# Designing a minibinder against archaeal Rpo11

The target is the archaeal DNA-directed RNA polymerase subunit Rpo11, or possibly one domain of it.

Target sequence: MSELKVEKKDKNHVEITFVGEDIAFVHAIRDIVSEEEEVEFAAVKQEHIEIGDPILIVKTKKGDPVAIVSKAAGKLSKQAADLAKSL

Starting binder sequence: MSEIEELQNDIDETKRTIREILRRFGFGNSSASTSRAWRALREFRRNRGKDGSDDFKRAFRRALLRADDDDE

Predicted structure:
Amino acid sequence: MSELKVEKKDKNHVEITFVGEDIAFVHAIRDIVSEEEEVEFAAVKQEHIEIGDPILIVKTKKGDPVAIVSKAAGKLSKQAADLAKSL
Amino acid sequence: MSEIEELQNDIDETKRTIREILRRFGFGNSSASTSRAWRALREFRRNRGKDGSDDFKRAFRRALLRADDDDE
């Protein structure tokens, strides 16, 4: 089961640490999150190369950033499933 | 905290799907192969809707095959 550390800085700003997760996965989520109109920006940071857990930073103009990240993960899951079916 | 649980479930489901894809291409579930699969999926999103699924499949296979060329 995935382990997340969620730090809600304010109603429009969250930082989610993906414990033990591949940063490439977090970048995939960031890409989808950044496409939403209500998102001001999304970024991925890692405190230490190869050791630190990646952190997804999302700031919204409007709406709950956690809900937006959750929606993005669902979209990624669907795209992966669609790919699996097309192979 | 249903949104966090939903996020965790979607992450776990996506990881299972990627591992199944790697298995179908004959790759192992190494972190290197998995990381390349994530990068290939990101490339698909950047190129979505251009020339249909065949271009995506080629790009995805190319990314995976580069991960498969480890020196002994």

All structures and effects on binding are computed predictions, presumably reasonable but never measured.

## 1. Positions 7, 31, 35 and 38

Swap in L to F at position 7, S to R at positions 31 and 35, and W to Y at position 38, and the design ends up a stronger predicted binder. It becomes the incumbent, the design that further swaps build on.

In binder helix 1, F7 keeps the leucine's contacts with target L4, V69 and S70 and also reaches I16, F18 and A73, plausibly filling this hydrophobic patch better. In helix 2, R35 forms salt bridges with target D22 and E50, R31 only grazes D22, and Y38 retains the tryptophan's contacts with target A24 and F25. No single swap can take the credit.

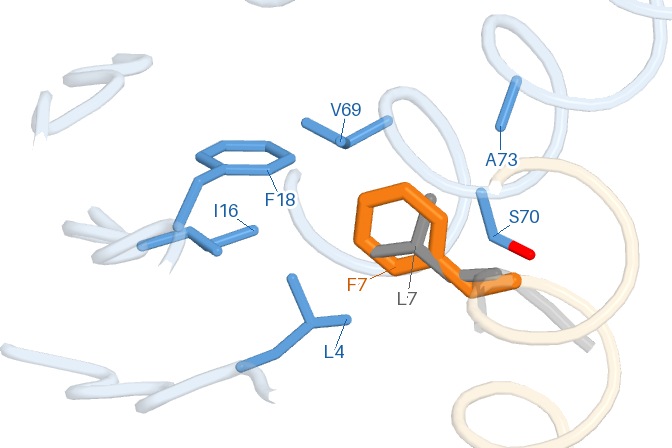
L to F at position 7 near target L4, I16, F18, V69, S70 and A73, with the old side chain gray, the new one orange and target residues blue. Each close-up shows one of several predicted models, with close polar atoms joined by dashes; the text counts only contacts that most of the models share.

## 2. Position 60

If the binder undergoes F to V at position 60, its complex with the target is predicted to form more readily. This variant is the new incumbent.

In helix 3, F60 rests against target L83 and L87, which the smaller valine hardly reaches. The contacts do not explain the gain, though less bulk may let the binder's helices settle more comfortably.

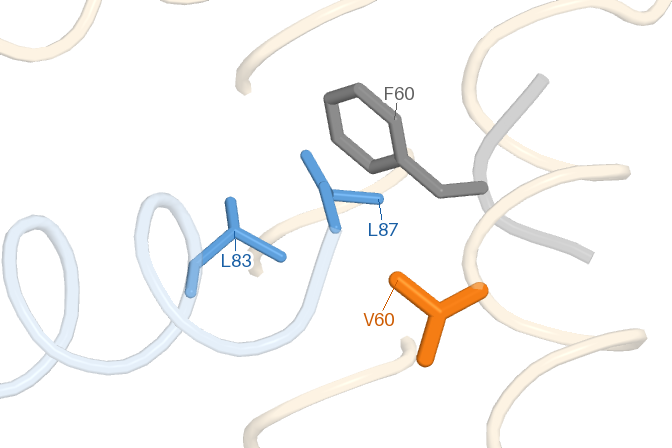
F to V at position 60, beside target L83 and L87.

## 3. Positions 3, 7, 31 and 44

Against the target, the form with E to L at position 3, F to W at 7, R to Q at 31 and F to E at 44 is predicted to perform far worse than the incumbent, which stays.

The variant cannot be placed reliably on the target, so only the old contacts offer clues. Tryptophan may overfill the patch that holds binder F7, glutamine cannot form the salt bridges R31 now makes with target D22 and E50, and E44 would put a negative charge beside target D82.

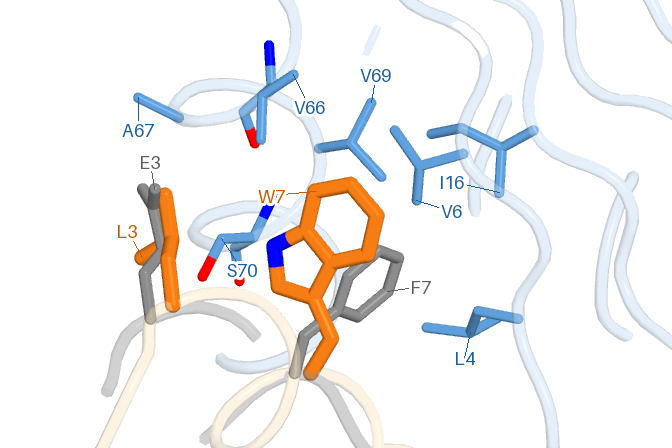
F to W at position 7 and E to L at position 3, with target residues including L4, I16, A67 and S70.

## 4. Positions 10, 24, 31 and 48

Swap in D to S at position 10, R to E at 24, and R to P at 31 and 48, and predicted binding ends up weaker. The incumbent is kept.

Binder R24 loses its hydrogen bond to the backbone of target A84, R31 its salt bridges to target D22 and E50, and R48 its bridge to target E35. Binder S10 still touches target A73. Removing positive charge opposite acidic residues is a likely cost, and the prolines may also strain the backbone.

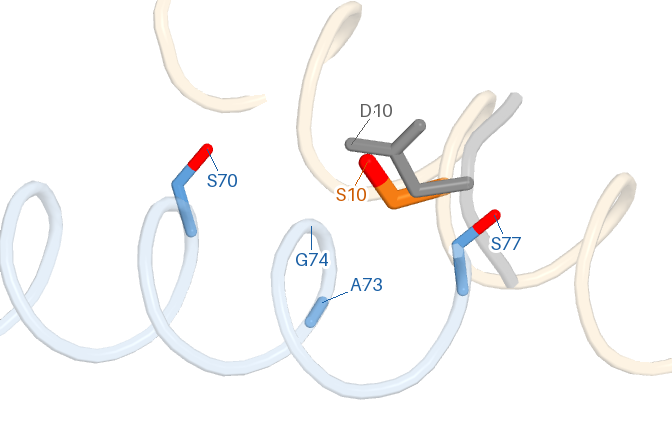
D to S at position 10, near target S70, A73, G74 and S77.

## 5. Positions 14 and 21

If the binder undergoes T to A at position 14 and I to V at position 21, the complex is expected to form far less readily. Neither swap is kept.

Both shorten side chains on helix 1. Binder T14 touches target L76 and hydrogen-bonds to the backbone of S77, and alanine does neither. Binder I21 lies against target L83, A84 and L87, whereas valine meets only A80. Together they probably loosen the fit along the target's last helix.

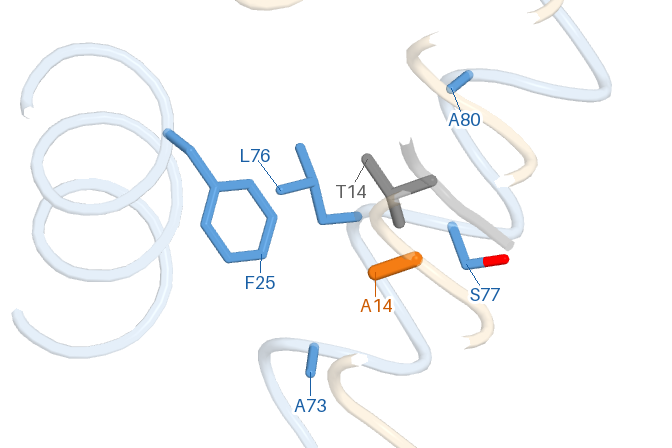
T to A at position 14, with target F25, A73, L76, S77 and A80.

## 6. Positions 4 and 56

The form with I to Y at position 4 and F to V at position 56 performs better against the target than the incumbent in the prediction, and replaces it.

Near the start of helix 1, I4 only brushes target V6 and V66, while the tyrosine ring settles on both. Position 56, in helix 3, has no lasting target contact either way. Covering the target's valines is the visible gain, but an indirect contribution from binder V56 is possible.

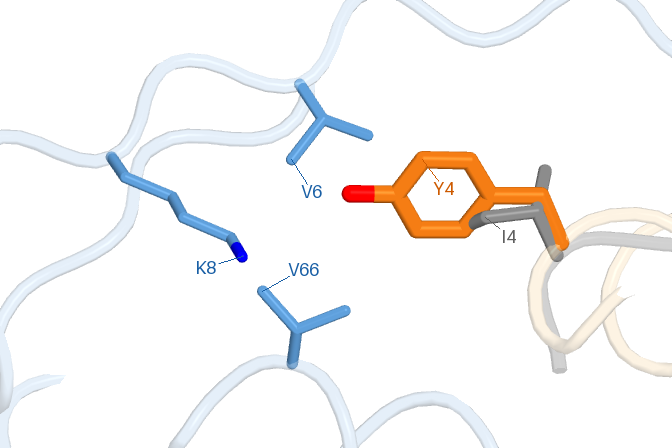
I to Y at position 4, near target V6, K8 and V66.

## 7. Position 40

Swap in A to L at position 40 and the design ends up a much weaker predicted binder. Alanine stays.

This helix 2 leucine presses on target L83, which alanine scarcely touches. However, binder R45 loses its hydrogen bond to target Q79, and binder R48 its salt bridge to target E35. The added bulk may push helix 2 out of position.

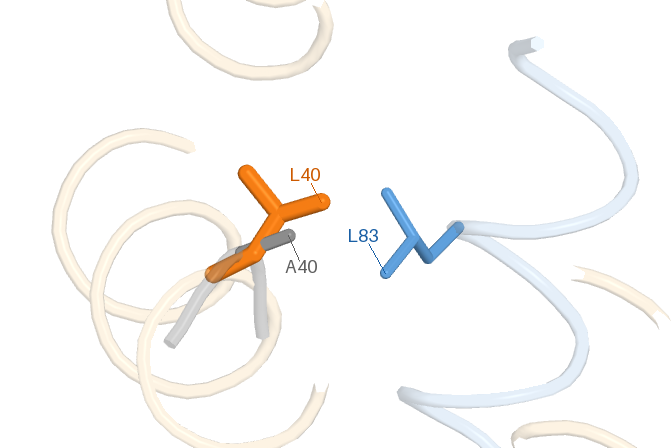
A to L at position 40, beside target L83.

## 8. Position 55

With D to E at position 55, the complex is predicted to form about as readily as before. The incumbent stays.

Neither side chain at this helix 3 position holds a contact with the target, and the charge is preserved, so there is probably little to disturb.

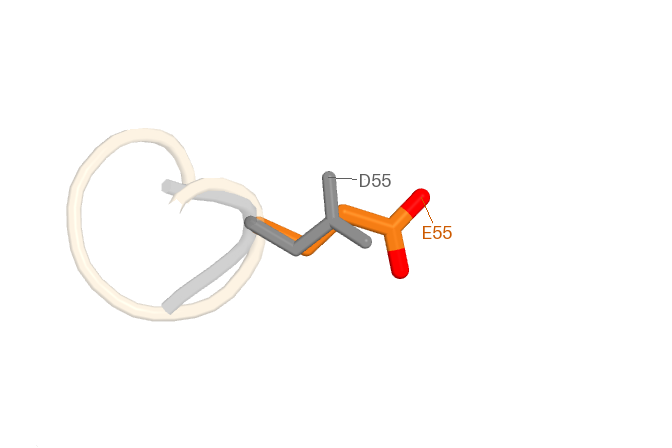
D to E at position 55, with no target residue close enough to draw.

## 9. Position 53

Against the target, the form with S to D at position 53 is expected to perform on a par with the incumbent, and is not adopted.

This loop position has no persistent target contact before or after, so the new charge presumably has nothing there to attract or repel.

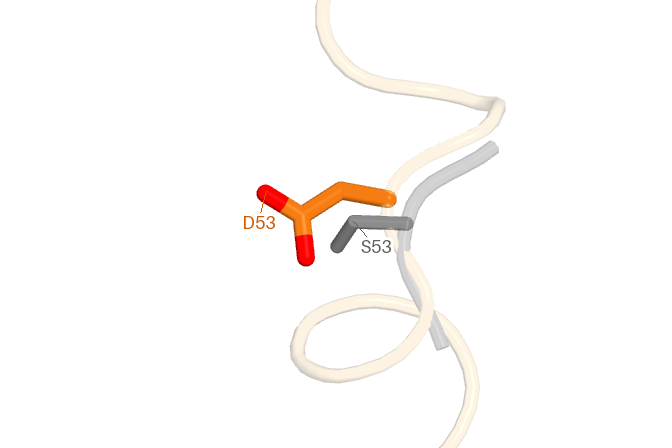
S to D at position 53, with no target residue nearby.

## 10. Positions 8 and 43

Swap in Q to V at position 8 and E to D at position 43, and predicted binding ends up far weaker. Both are dropped.

Binder V8 cannot make the glutamine's hydrogen bond to the backbone of target S2, and binder Y4 shifts from target V6 and V66 to L4. Position 43 makes no steady contact, but aspartate suits helices less than glutamate, and neighbouring F44 loses touch with target S86. This variant alone cannot separate the two effects.

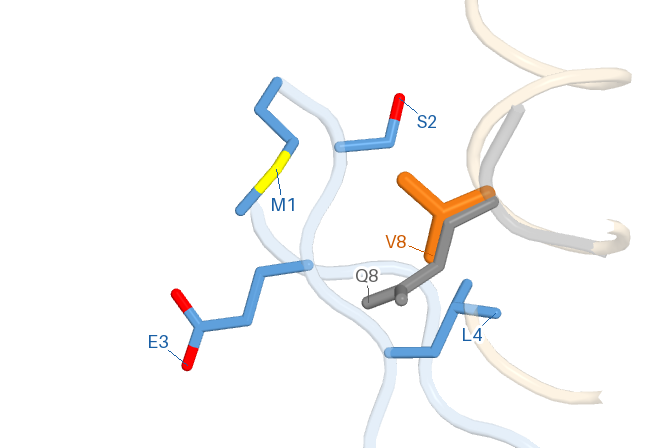
Q to V at position 8, beside target M1, S2, E3 and L4.

## 11. Position 36

If the binder undergoes R to A at position 36, its modelled complex forms far less readily. Arginine is retained.

Neither residue at this helix 2 position stays in contact with the target, so direct contacts do not explain the drop. Farther along, binder R48 loses its salt bridge to target E35, hinting that binder R36 supports the fold or placement of the helix.

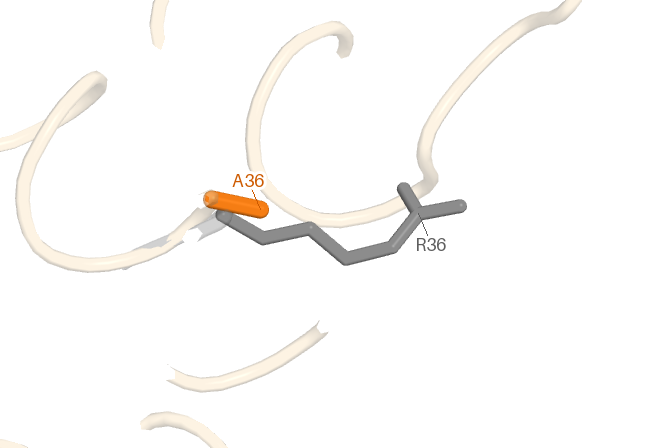
R to A at position 36, with no target residue in range.

## 12. Positions 8, 22, 24 and 45

The form with Q to L at position 8, L to I at 22, R to E at 24 and R to I at 45 is predicted to perform far worse than the incumbent, and is discarded.

Binder positions 8 and 24 lose their hydrogen bonds to the target backbone at S2 and A84, while 22 stays off the interface. Binder I45 touches target I32 and Q79 but gives up the arginine's salt bridge to E35 and hydrogen bond to Q79. Hydrophobic contact seems a poor substitute here, though the blame cannot be divided.

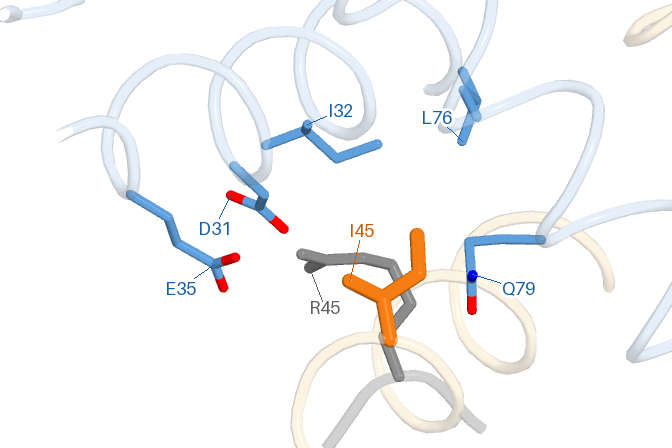
R to I at position 45, among target D31, I32, E35, L76 and Q79.

## 13. Position 10

Swap in D to S at position 10 alone and the design is predicted to bind much like the incumbent, which remains.

Aspartate lies against target A73 and G74, and serine against A73 only. That difference appears to matter little, which points to the arginine swaps as the likelier cost in variant 4.

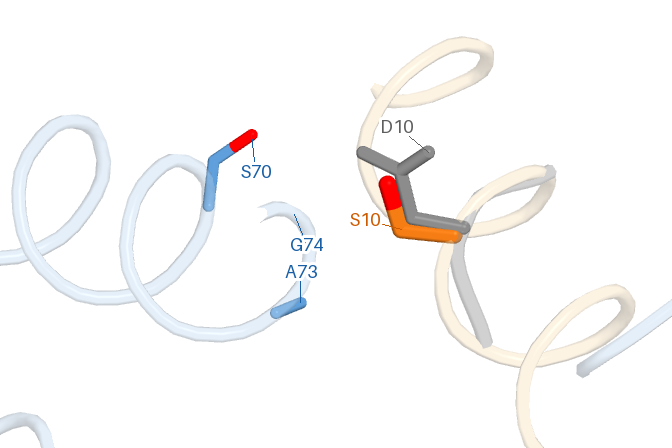
D to S at position 10, facing target S70, A73 and G74.

## 14. Positions 10 and 20

If the binder undergoes D to S at position 10 and E to D at position 20, the complex is expected to form about as readily. Neither is carried forward.

Binder S10 again keeps target A73 and lets go of G74. Position 20, also in helix 1, has no stable target contact and apparently tolerates the shorter acid.

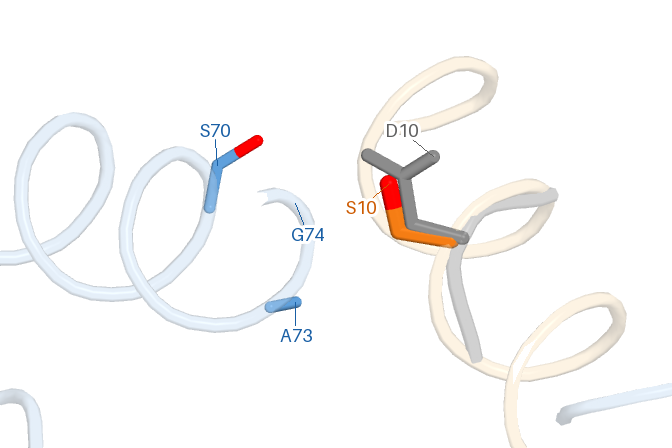
D to S at position 10, shown with target S70, A73 and G74.

## 15. Positions 7, 41, 48 and 61

Against the target, the form with F to L at position 7, L to F at 41, R to E at 48 and R to K at 61 is computed to perform far worse. The incumbent stands.

Back at leucine, binder position 7 no longer reaches target I16, F18 or A73. Binder F41 trades target L76 and Q79 for A80, binder E48 cannot pair with target E35, and binder K61 moves a hydrogen bond from the target backbone at L87 to S86. Several of these changes probably add up.

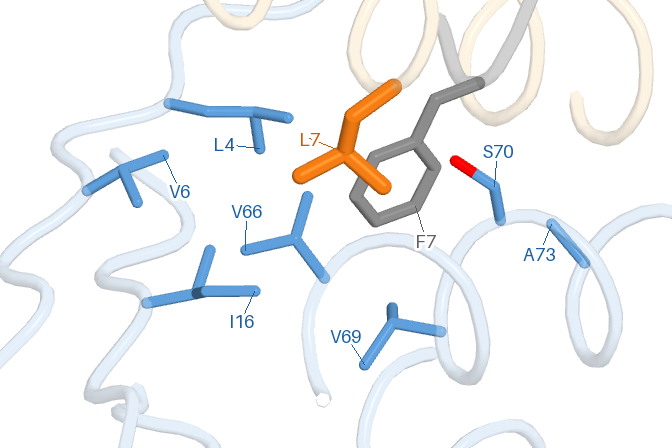
F to L at position 7, with target residues including L4, I16, V69 and A73.

## 16. Positions 4, 8, 40 and 45

Swap in Y to N at position 4, Q to L at 8, A to Q at 40 and R to M at 45, and the result is a far weaker predicted binder. None is kept.

No dependable bound arrangement emerges. Judging from the incumbent, the swaps remove the ring covering target V6 and V66 and the polar links to target S2, E35 and Q79. Glutamine may also crowd position 40, as leucine seems to.

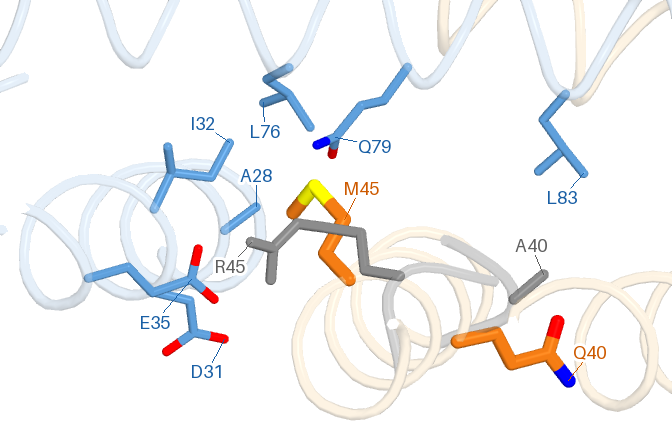
R to M at position 45 and A to Q at position 40, with target residues including I32, E35, Q79 and L83.

## 17. Positions 10, 25, 31 and 45

If the binder undergoes D to E at position 10, F to L at 25, R to H at 31 and R to E at 45, the complex is predicted to form far less readily. The incumbent is unchanged.

Binder positions 10 and 25 keep their contacts, and 31 is marginal before and after. The charge reversal at 45 is the main suspect: the bonds to target E35 and Q79 disappear, and binder R48 also loses its bridge to E35.

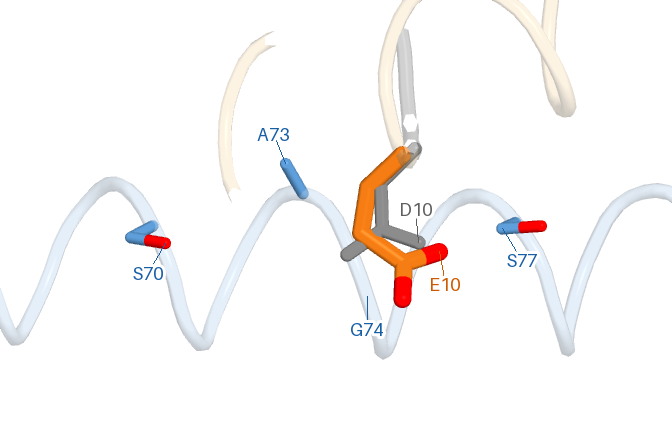
D to E at position 10, near target S70, A73, G74 and S77.

## 18. Positions 8 and 53

The form with Q to V at position 8 and S to D at position 53 is predicted to perform on a par with the incumbent, which stays.

As in variant 10, the hydrogen bond to target S2 goes, and binder Y4 moves to target L4 and bonds to its backbone, perhaps compensating. Binder D53 remains off the interface. Since valine is tolerated here, the drop in variant 10 more likely involves aspartate at 43, alone or in combination.

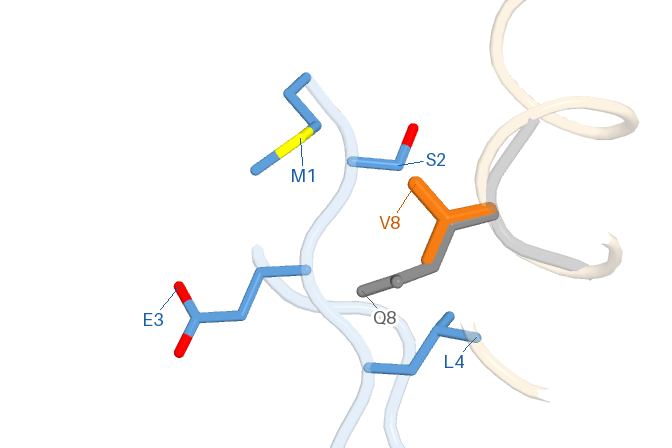
Q to V at position 8, alongside target M1, S2, E3 and L4.

## 19. Position 38

Swap in Y to K at position 38 and predicted binding ends up far weaker. Tyrosine stays.

From helix 2, the ring covers target A24, F25 and A28, while lysine touches only A24. A flexible, charged chain is probably a poor match for this nonpolar surface.

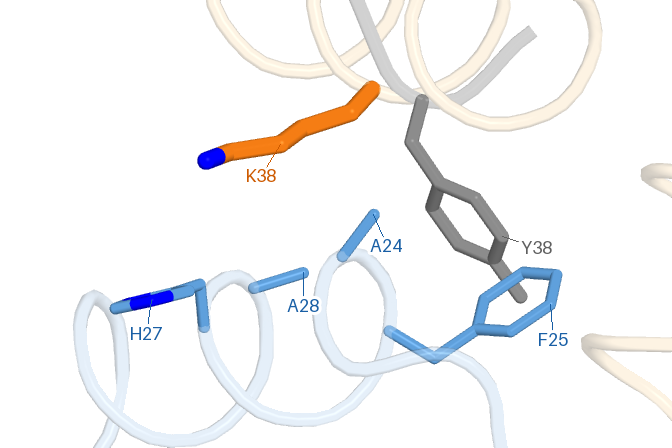
Y to K at position 38, against target A24, F25, H27 and A28.

## The final design

The best design is variant 6, which includes the swaps of variants 1 and 2 and is predicted to bind far better than the start. Its new residues are Y4, F7, R31, R35, Y38, V56 and V60, and its interface is modelled with confidence.

Final sequence: MSEYEEFQNDIDETKRTIREILRRFGFGNSRASTRRAYRALREFRRNRGKDGSDDVKRAVRRALLRADDDDE

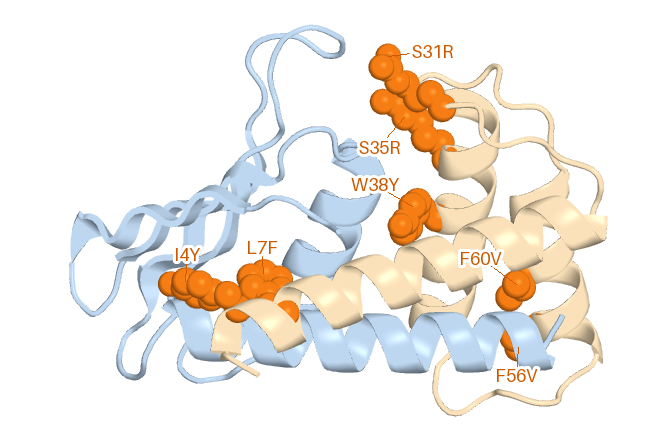
The final complex, with the target pale blue, the binder pale orange and the side chains that differ from the start as orange spheres.

## What this target wants from a binder

The predictions favor aromatic rings on the target's hydrophobic patches: binder F7 among target L4, I16, F18 and V69, binder Y4 over target V6 and V66, and binder Y38 across target A24, F25 and A28. Of these, only position 38 is tested alone. Along the target's last helix, they favor keeping the reach of binder T14 and I21.

They also favor arginines opposite the target's acids, with binder R35 at target D22 and binder R45 and R48 at target E35. Binder R36 is worth keeping despite having no steady contact, and small residues do better near target L83, with alanine at binder position 40 and valine at 60.

The changes to avoid, by these predictions, are bulk at binder position 40, lysine at 38 and, on evidence from combined swaps, loss of arginine at 45 or 48 and aspartate at 43. Serine at 10, aspartate at 20 or 53 and glutamate at 55 are expected to make little difference.